Client: A phenylalanine on one of the target's helices sits at the heart of this site. The target is an SCP2 domain-containing protein from a Candidatus Bathyarchaeota archaeon.

Its sequence is: MVHIPLIFKLFEDIKSELENRLSLTPNVGGKTTIEFETPYGNIRFSINGGEVNLNVEEEPSVKIFFDSNSFTRMIFGVETIEDLVFENMVRIHTTQYIGRVISMVKALFPRRTWFMSPIDHW

The starting minibinder, of 66 residues, is: SPAQRRELRRLARRVRREIRSPEARRIVRSVLRFAREAIREGDEEDAGLALDLAAGLIRFYVRRAQ

Folding the sequences together gives this model.
């Protein structure tokens, strides 16, 4: 029986939002395959022309290692990947320019200030 | 398990009462939906992971909202 991990189901549910966030930022050229390794499972996905494709078989050029704390902080926009790298809360293994990796992941998971918007308070 | 079902209800109530952002609610409710499905299928390991993730997300949201 094929097991569908929690991390895949989560990313499947947020895929459209991730693609919307990519559409609001300047595109970085080319296809990039990224793997997040988390306590909730591993997820490999690609970014290509504003599309997010999940569970790809291509070897990742970017791997990012999270613990529970760093993953939840990033997903909820408490801290960006840039903040997490500065605080040594994540590890990034990549063959690409690190600035490009940070820019891409920040586009997917930007900082959000939930309590600072009057609309969010209401 | 009965304990996990009780925790699911508790977290669902916390989301309704404590998370005011519709976007944040949607994300946490997505995780809670996965927990509910895992409980229905008797997958206690996946249910536990999903409940832990949901609890963590709620905790970070509430801490920042204060």

How do they meet?

Consultant: That residue, target F76, lies against the binder's second and third helices, which also reach target L6, D13 and W114. All structures and outcomes here are computed, with binding judged by a score of the predicted interface rather than by experiment. Each candidate makes swaps in the incumbent, the best binder so far.

Client: In helix 2, S30 hydrogen-bonds to target D13. What does S30N do?

Consultant: It is predicted to bind worse, so serine stays. No reliable pose emerges, but the longer amide may fit that hydrogen bond poorly.

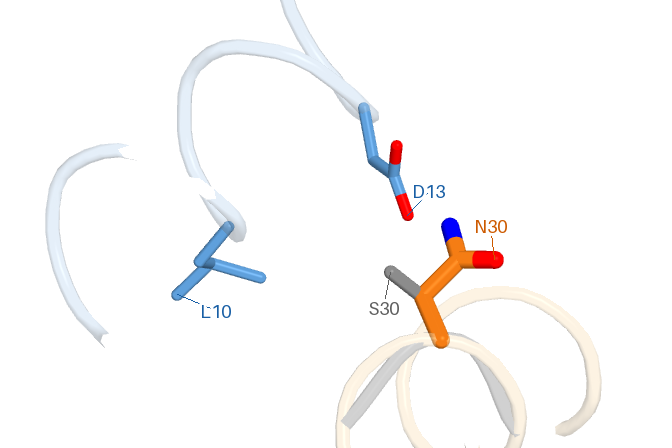
S30N is overlaid on the earlier pose, with the old side chain gray, the new one orange, and target L10 and D13 blue. In every panel, a dashed line is a polar contact in that particular model; the text goes by what most predictions agree on, which may be fewer bonds.

Client: Y61, in helix 3, rests against target F76 and W114. What about Y61F?

Consultant: That candidate is inferior by the score, and its placement is uncertain. The hydroxyl seems to matter, though the contacts do not show why.

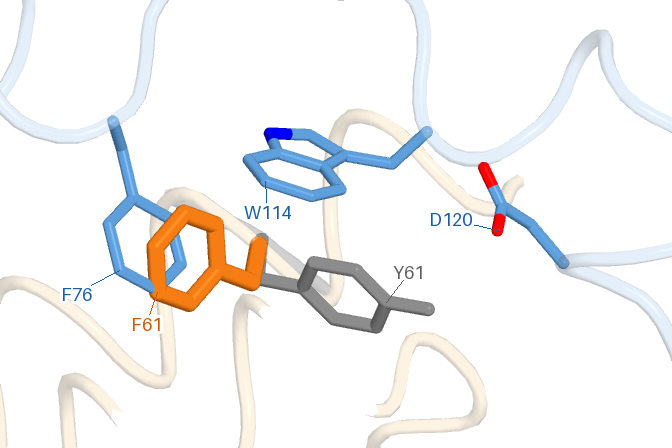
Y61F is overlaid on the earlier pose near target F76, W114 and D120.

Client: Suppose S21P and F60L come together. Loop residue S21 touches target W114, and F60 in helix 3 touches target T72 and R73.

Consultant: The pair is predicted to bind far better and becomes the incumbent. P21 keeps its partner, L60 adds target F76 and V78, and binder Y61 gains target F115. Proline may stiffen the loop and leucine may nestle in more easily, but neither can be credited alone.

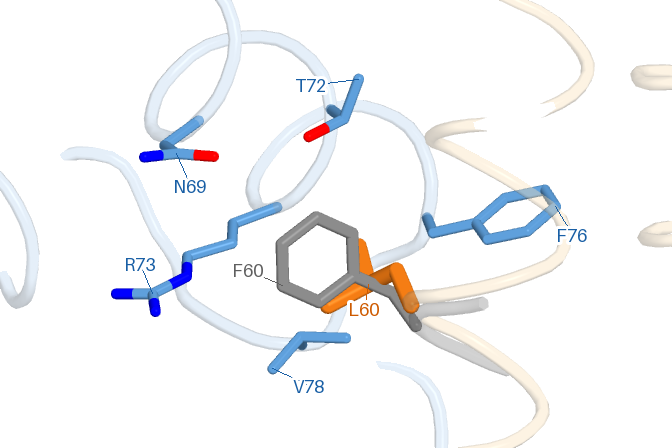
F60L is shown with target T72, R73, F76 and V78.

Client: V31 in helix 2 only grazes target L6 and L10. How does V31K fare?

Consultant: It is far inferior by the score. Lysine lies against target L10 and forms a salt bridge with target D13, but the binder shifts and its L53 leaves target L6. The charge pair probably costs too much packing elsewhere.

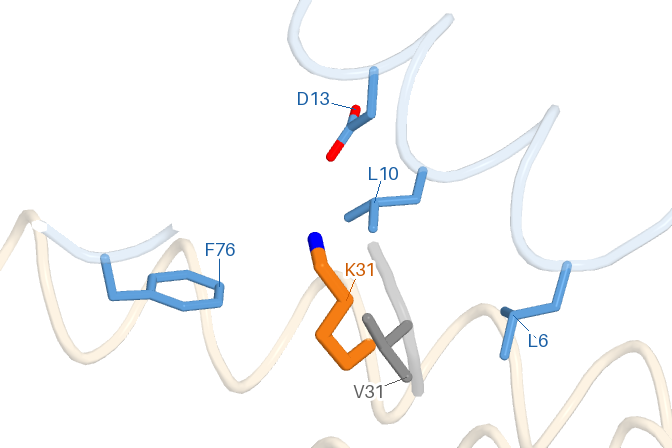
V31K appears among target L6, L10, D13 and F76.

Client: And L57H, where the helix 3 leucine meets target T72 and F76?

Consultant: Predicted binding is far worse, with no dependable pose. A polar ring is probably unwelcome in this largely nonpolar spot.

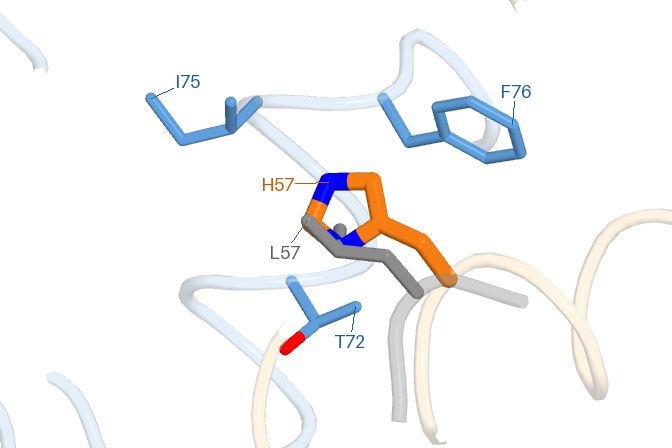
L57H is drawn beside target T72, I75 and F76.

Client: Loop residue D43 has no lasting contact with the target. What happens with D43Y?

Consultant: By the score, it is far inferior. Tyrosine finds target Y40, but with the binder in a different pose, so the new contact may compete with the existing arrangement.

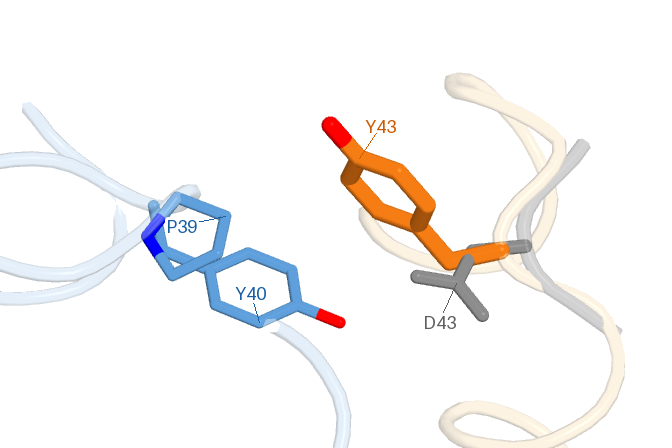
D43Y is shown near target P39 and Y40, with the old binder overlaid on the new pose.

Client: Take A24L with L53H. A24 in helix 2 touches target F76 and W114, while L53 in helix 3 touches target L6 and Y40.

Consultant: This candidate is predicted to bind far worse and cannot be placed with confidence. Crowding at 24, polarity at 53, or both could be responsible.

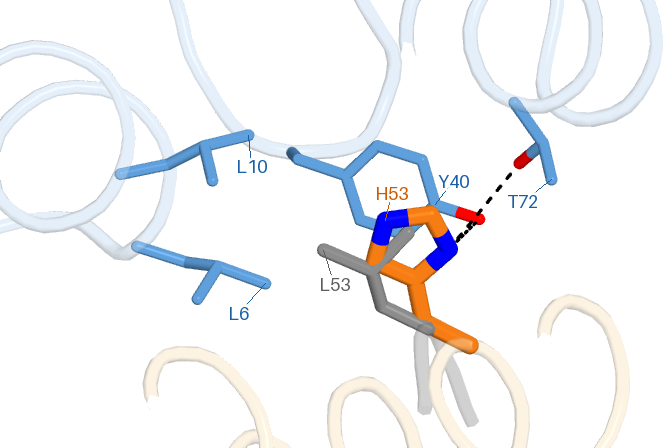
L53H appears with target L6, L10, Y40 and T72.

Client: F34 in helix 2 lies along target P5, L6 and K9. What comes of F34Y?

Consultant: It is superior by the score and is carried forward. The ring keeps those partners and adds target I4, while hydrogen bonds form to the backbone of target I4 and L6. The hydroxyl likely anchors this stretch without sacrificing packing.

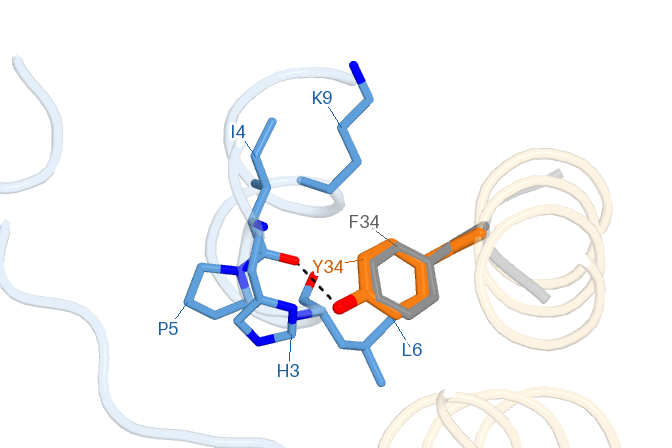
F34Y is drawn against target I4, P5, L6 and K9.

Client: How about V28H plus R64Y? V28 in helix 2 contacts target F76, and R64 in helix 3 contacts target V78.

Consultant: Together they are predicted to bind far worse. Y64 keeps its partner and hydrogen-bonds to target R73, but H28 holds no steady contact. Binder A24 also loses target F76, and binder L60 loses target V78. Loosened central packing is a plausible cause, though the swaps cannot be separated.

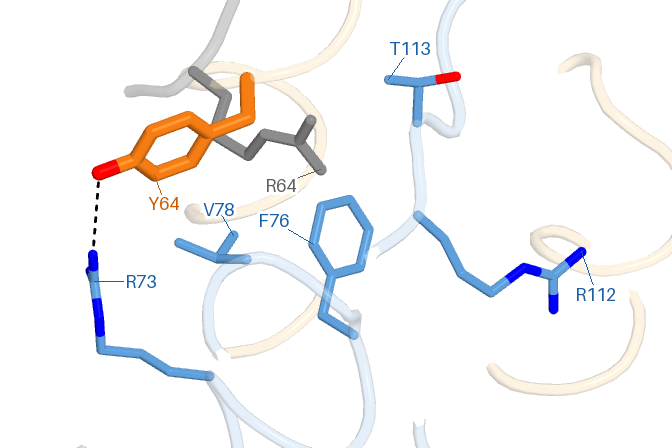
R64Y is shown near target R73, F76 and V78.

Client: L57 still sits against target T72 and F76. What does L57V give?

Consultant: It is predicted to bind better, making a new incumbent. Valine keeps both partners, binder I27 reaches target I14, and binder L60 reaches target F115, although some packing on target W114 and D13 goes. Unlike histidine, a compact nonpolar residue may let the helices settle more snugly.

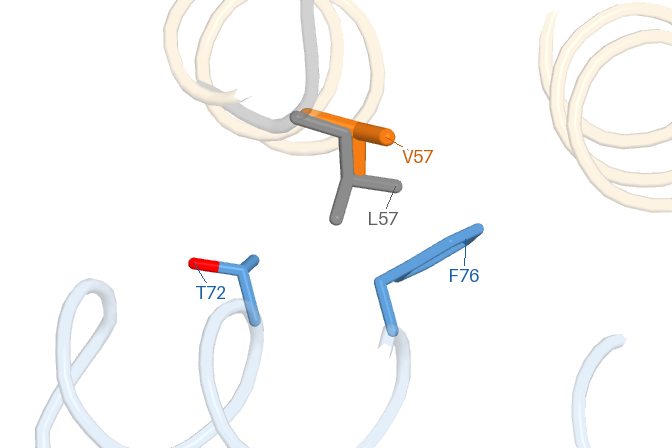
L57V appears beside target T72 and F76.

Client: L49 in helix 3 brushes target L6, P39 and Y40. And L49E?

Consultant: The score marks it inferior. Glutamate lies against target Y40 and binder E23 regains target W114, but a charge beside this nonpolar patch may cost more than those contacts return.

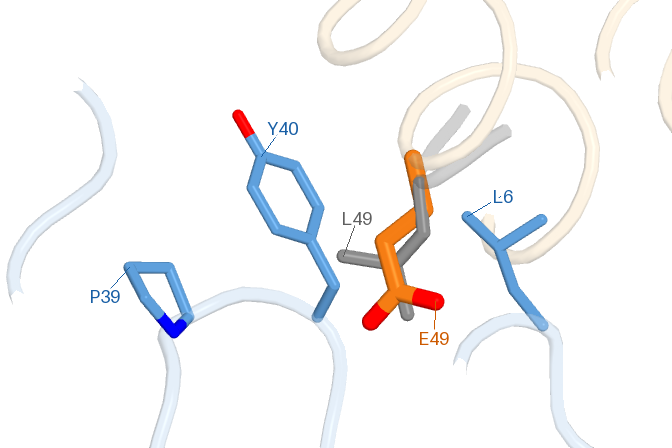
L49E is drawn with target L6, P39 and Y40.

Client: Consider R20F with A24G. Loop residue R20 has no regular partner, and A24 touches target F76.

Consultant: Binding is predicted to be worse. Neither new residue engages steadily, and binder V28 also loses target F76. Glycine removes a methyl group and may loosen the helix, though R20F could contribute.

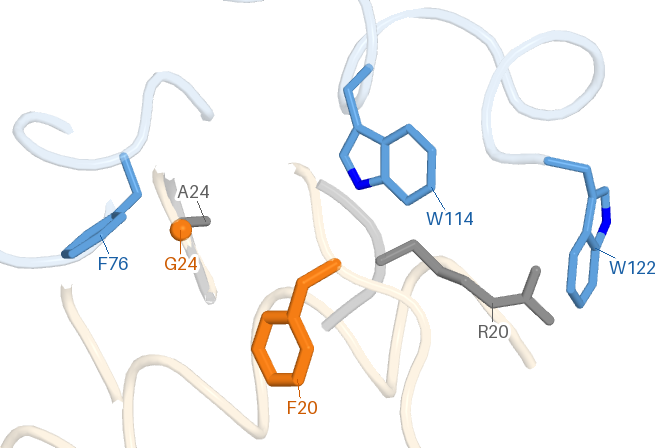
R20F and A24G are shown with target F76, W114 and W122.

Client: E41 in helix 2 leans on target M1. What about E41L?

Consultant: The score is essentially unchanged, so the incumbent stays. Leucine touches the same methionine, while binder L60 loses target F115. This edge seems to accept either side chain.

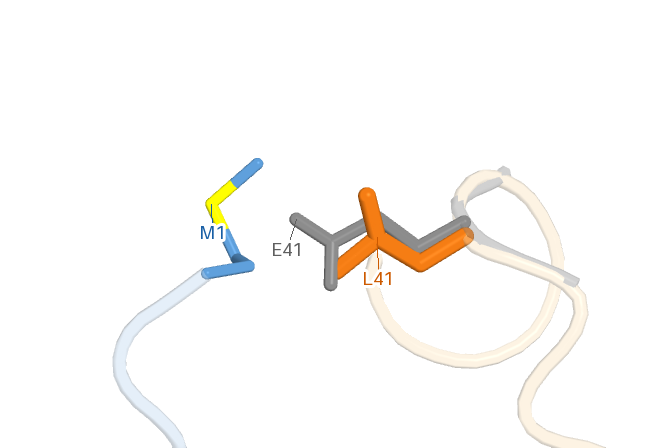
E41L appears next to target M1.

Client: A50 in helix 3 meets target L6. How does A50W compare?

Consultant: It is far inferior by the score and yields no trustworthy pose. There is probably too little room for an indole ring.

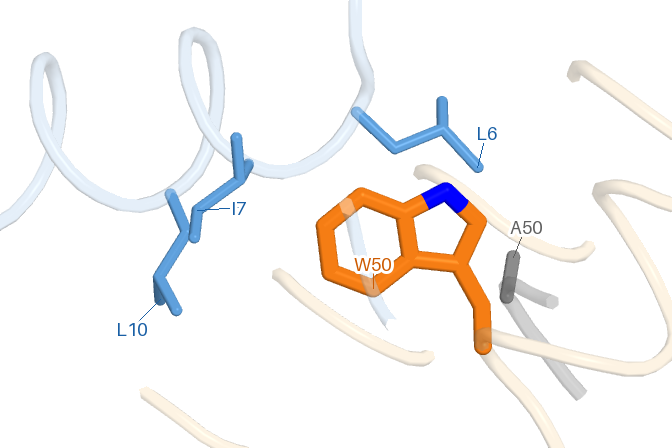
A50W is drawn near target L6, I7 and L10.

Client: L60 touches target T72, R73, V78 and F115. What follows from L60N?

Consultant: Far worse binding is predicted. Asparagine hydrogen-bonds to target T72 and R73 but gives up leucine's packing, and binder A24 leaves target F76. Polar bonds apparently cannot replace the nonpolar fit here.

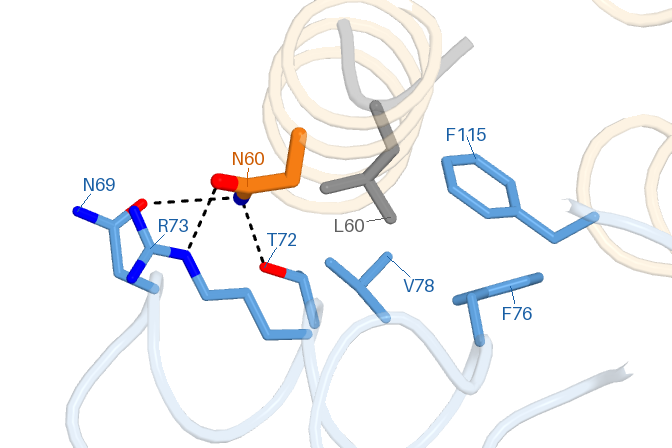
L60N is shown among target T72, R73, V78 and F115.

Client: And I27R, where the helix 2 isoleucine contacts target I14 and F76?

Consultant: That swap is far inferior by the score. Arginine keeps target F76 and pairs with target E17, but approaches the target's positive R21 and R112. The pose shifts, taking binder A24 and V28 off target F76. Repulsion and extra length likely outweigh the salt bridge.

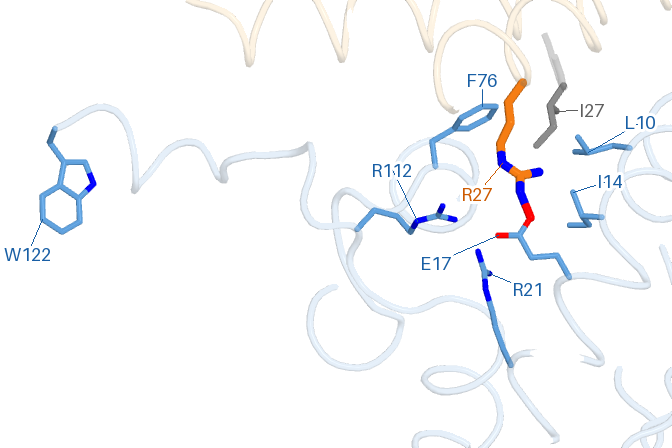
I27R appears with target I14, E17, R21, F76 and R112.

Client: What of Y34E with D52A? Y34 bonds to the backbone of target I4 and L6 and lies along target P5, L6 and K9. D52 in helix 3 skims target Y40.

Consultant: The candidate is predicted to bind far worse, and its pose is unresolved. Losing the ring and its hydroxyl is a likely reason, but D52A may share the blame.

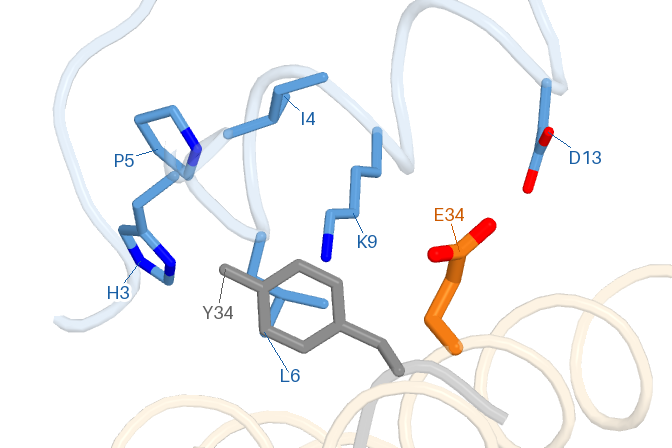
Y34E is drawn beside target I4, P5, L6 and K9.

Client: Suppose R26Y accompanies A50R. R26 in helix 2 hardly reaches target D13, and A50 rests on target L6.

Consultant: By the score, the pair is far inferior. Y26 stays marginal. R50 keeps target L6 and bonds to the backbone of target I4, but sits near the target's positive K9. The binder shifts, and its Y34 trades its backbone bonds for one to target D13. Arginine may displace the tyrosine, though its effect is not isolated.

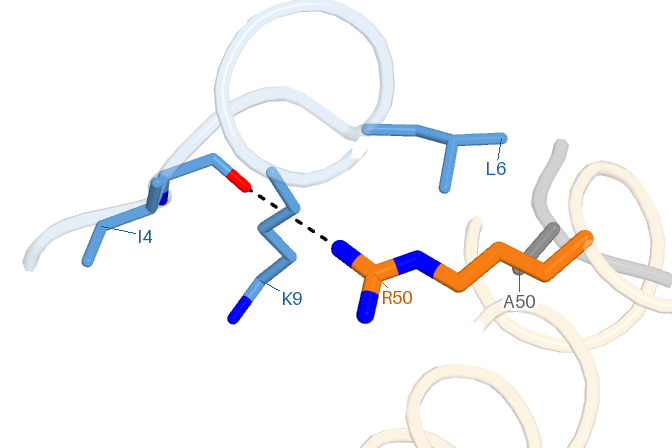
A50R is shown with target I4, L6 and K9.

Client: Which design comes out best overall?

Consultant: The one carrying S21P, F34Y, L57V and F60L. It is predicted to bind far better than the start, with a confidently modelled interface.

Its sequence is: SPAQRRELRRLARRVRREIRPPEARRIVRSVLRYAREAIREGDEEDAGLALDLAAGVIRLYVRRAQ

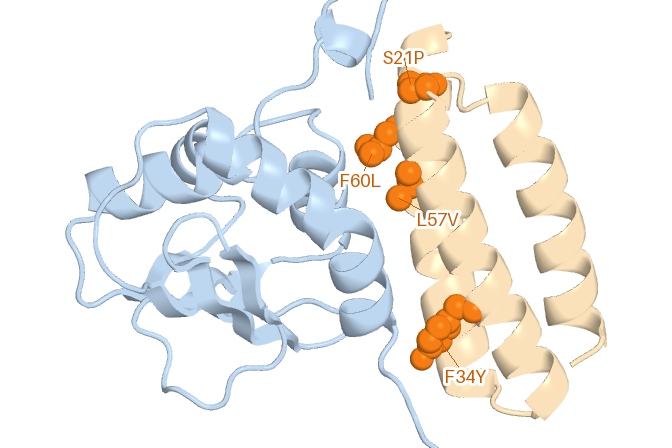
The final complex shows the target in pale blue, the binder in pale orange, and side chains changed from the start as orange spheres.

Client: So what does this target want from a binder?

Consultant: The predictions favor compact nonpolar side chains around target F76, supplied by binder A24, I27, V28 and V57, with L60 nearby. Near target L6, they favor a small residue at binder position 50, leucines at 49 and 53, and a tyrosine at 34 that both packs and bonds to the backbone. Binder S30 suits target D13, and binder Y61 covers target W114 and F115. Binder P21 also meets target W114, though its gain is seen only together with L60.

They disfavor bulk at 50, charge at 27, 31 or 49, and polar replacements at 57 or 60. Avoid gaining a salt bridge or hydrogen bond at the expense of the packing around target F76 and L6.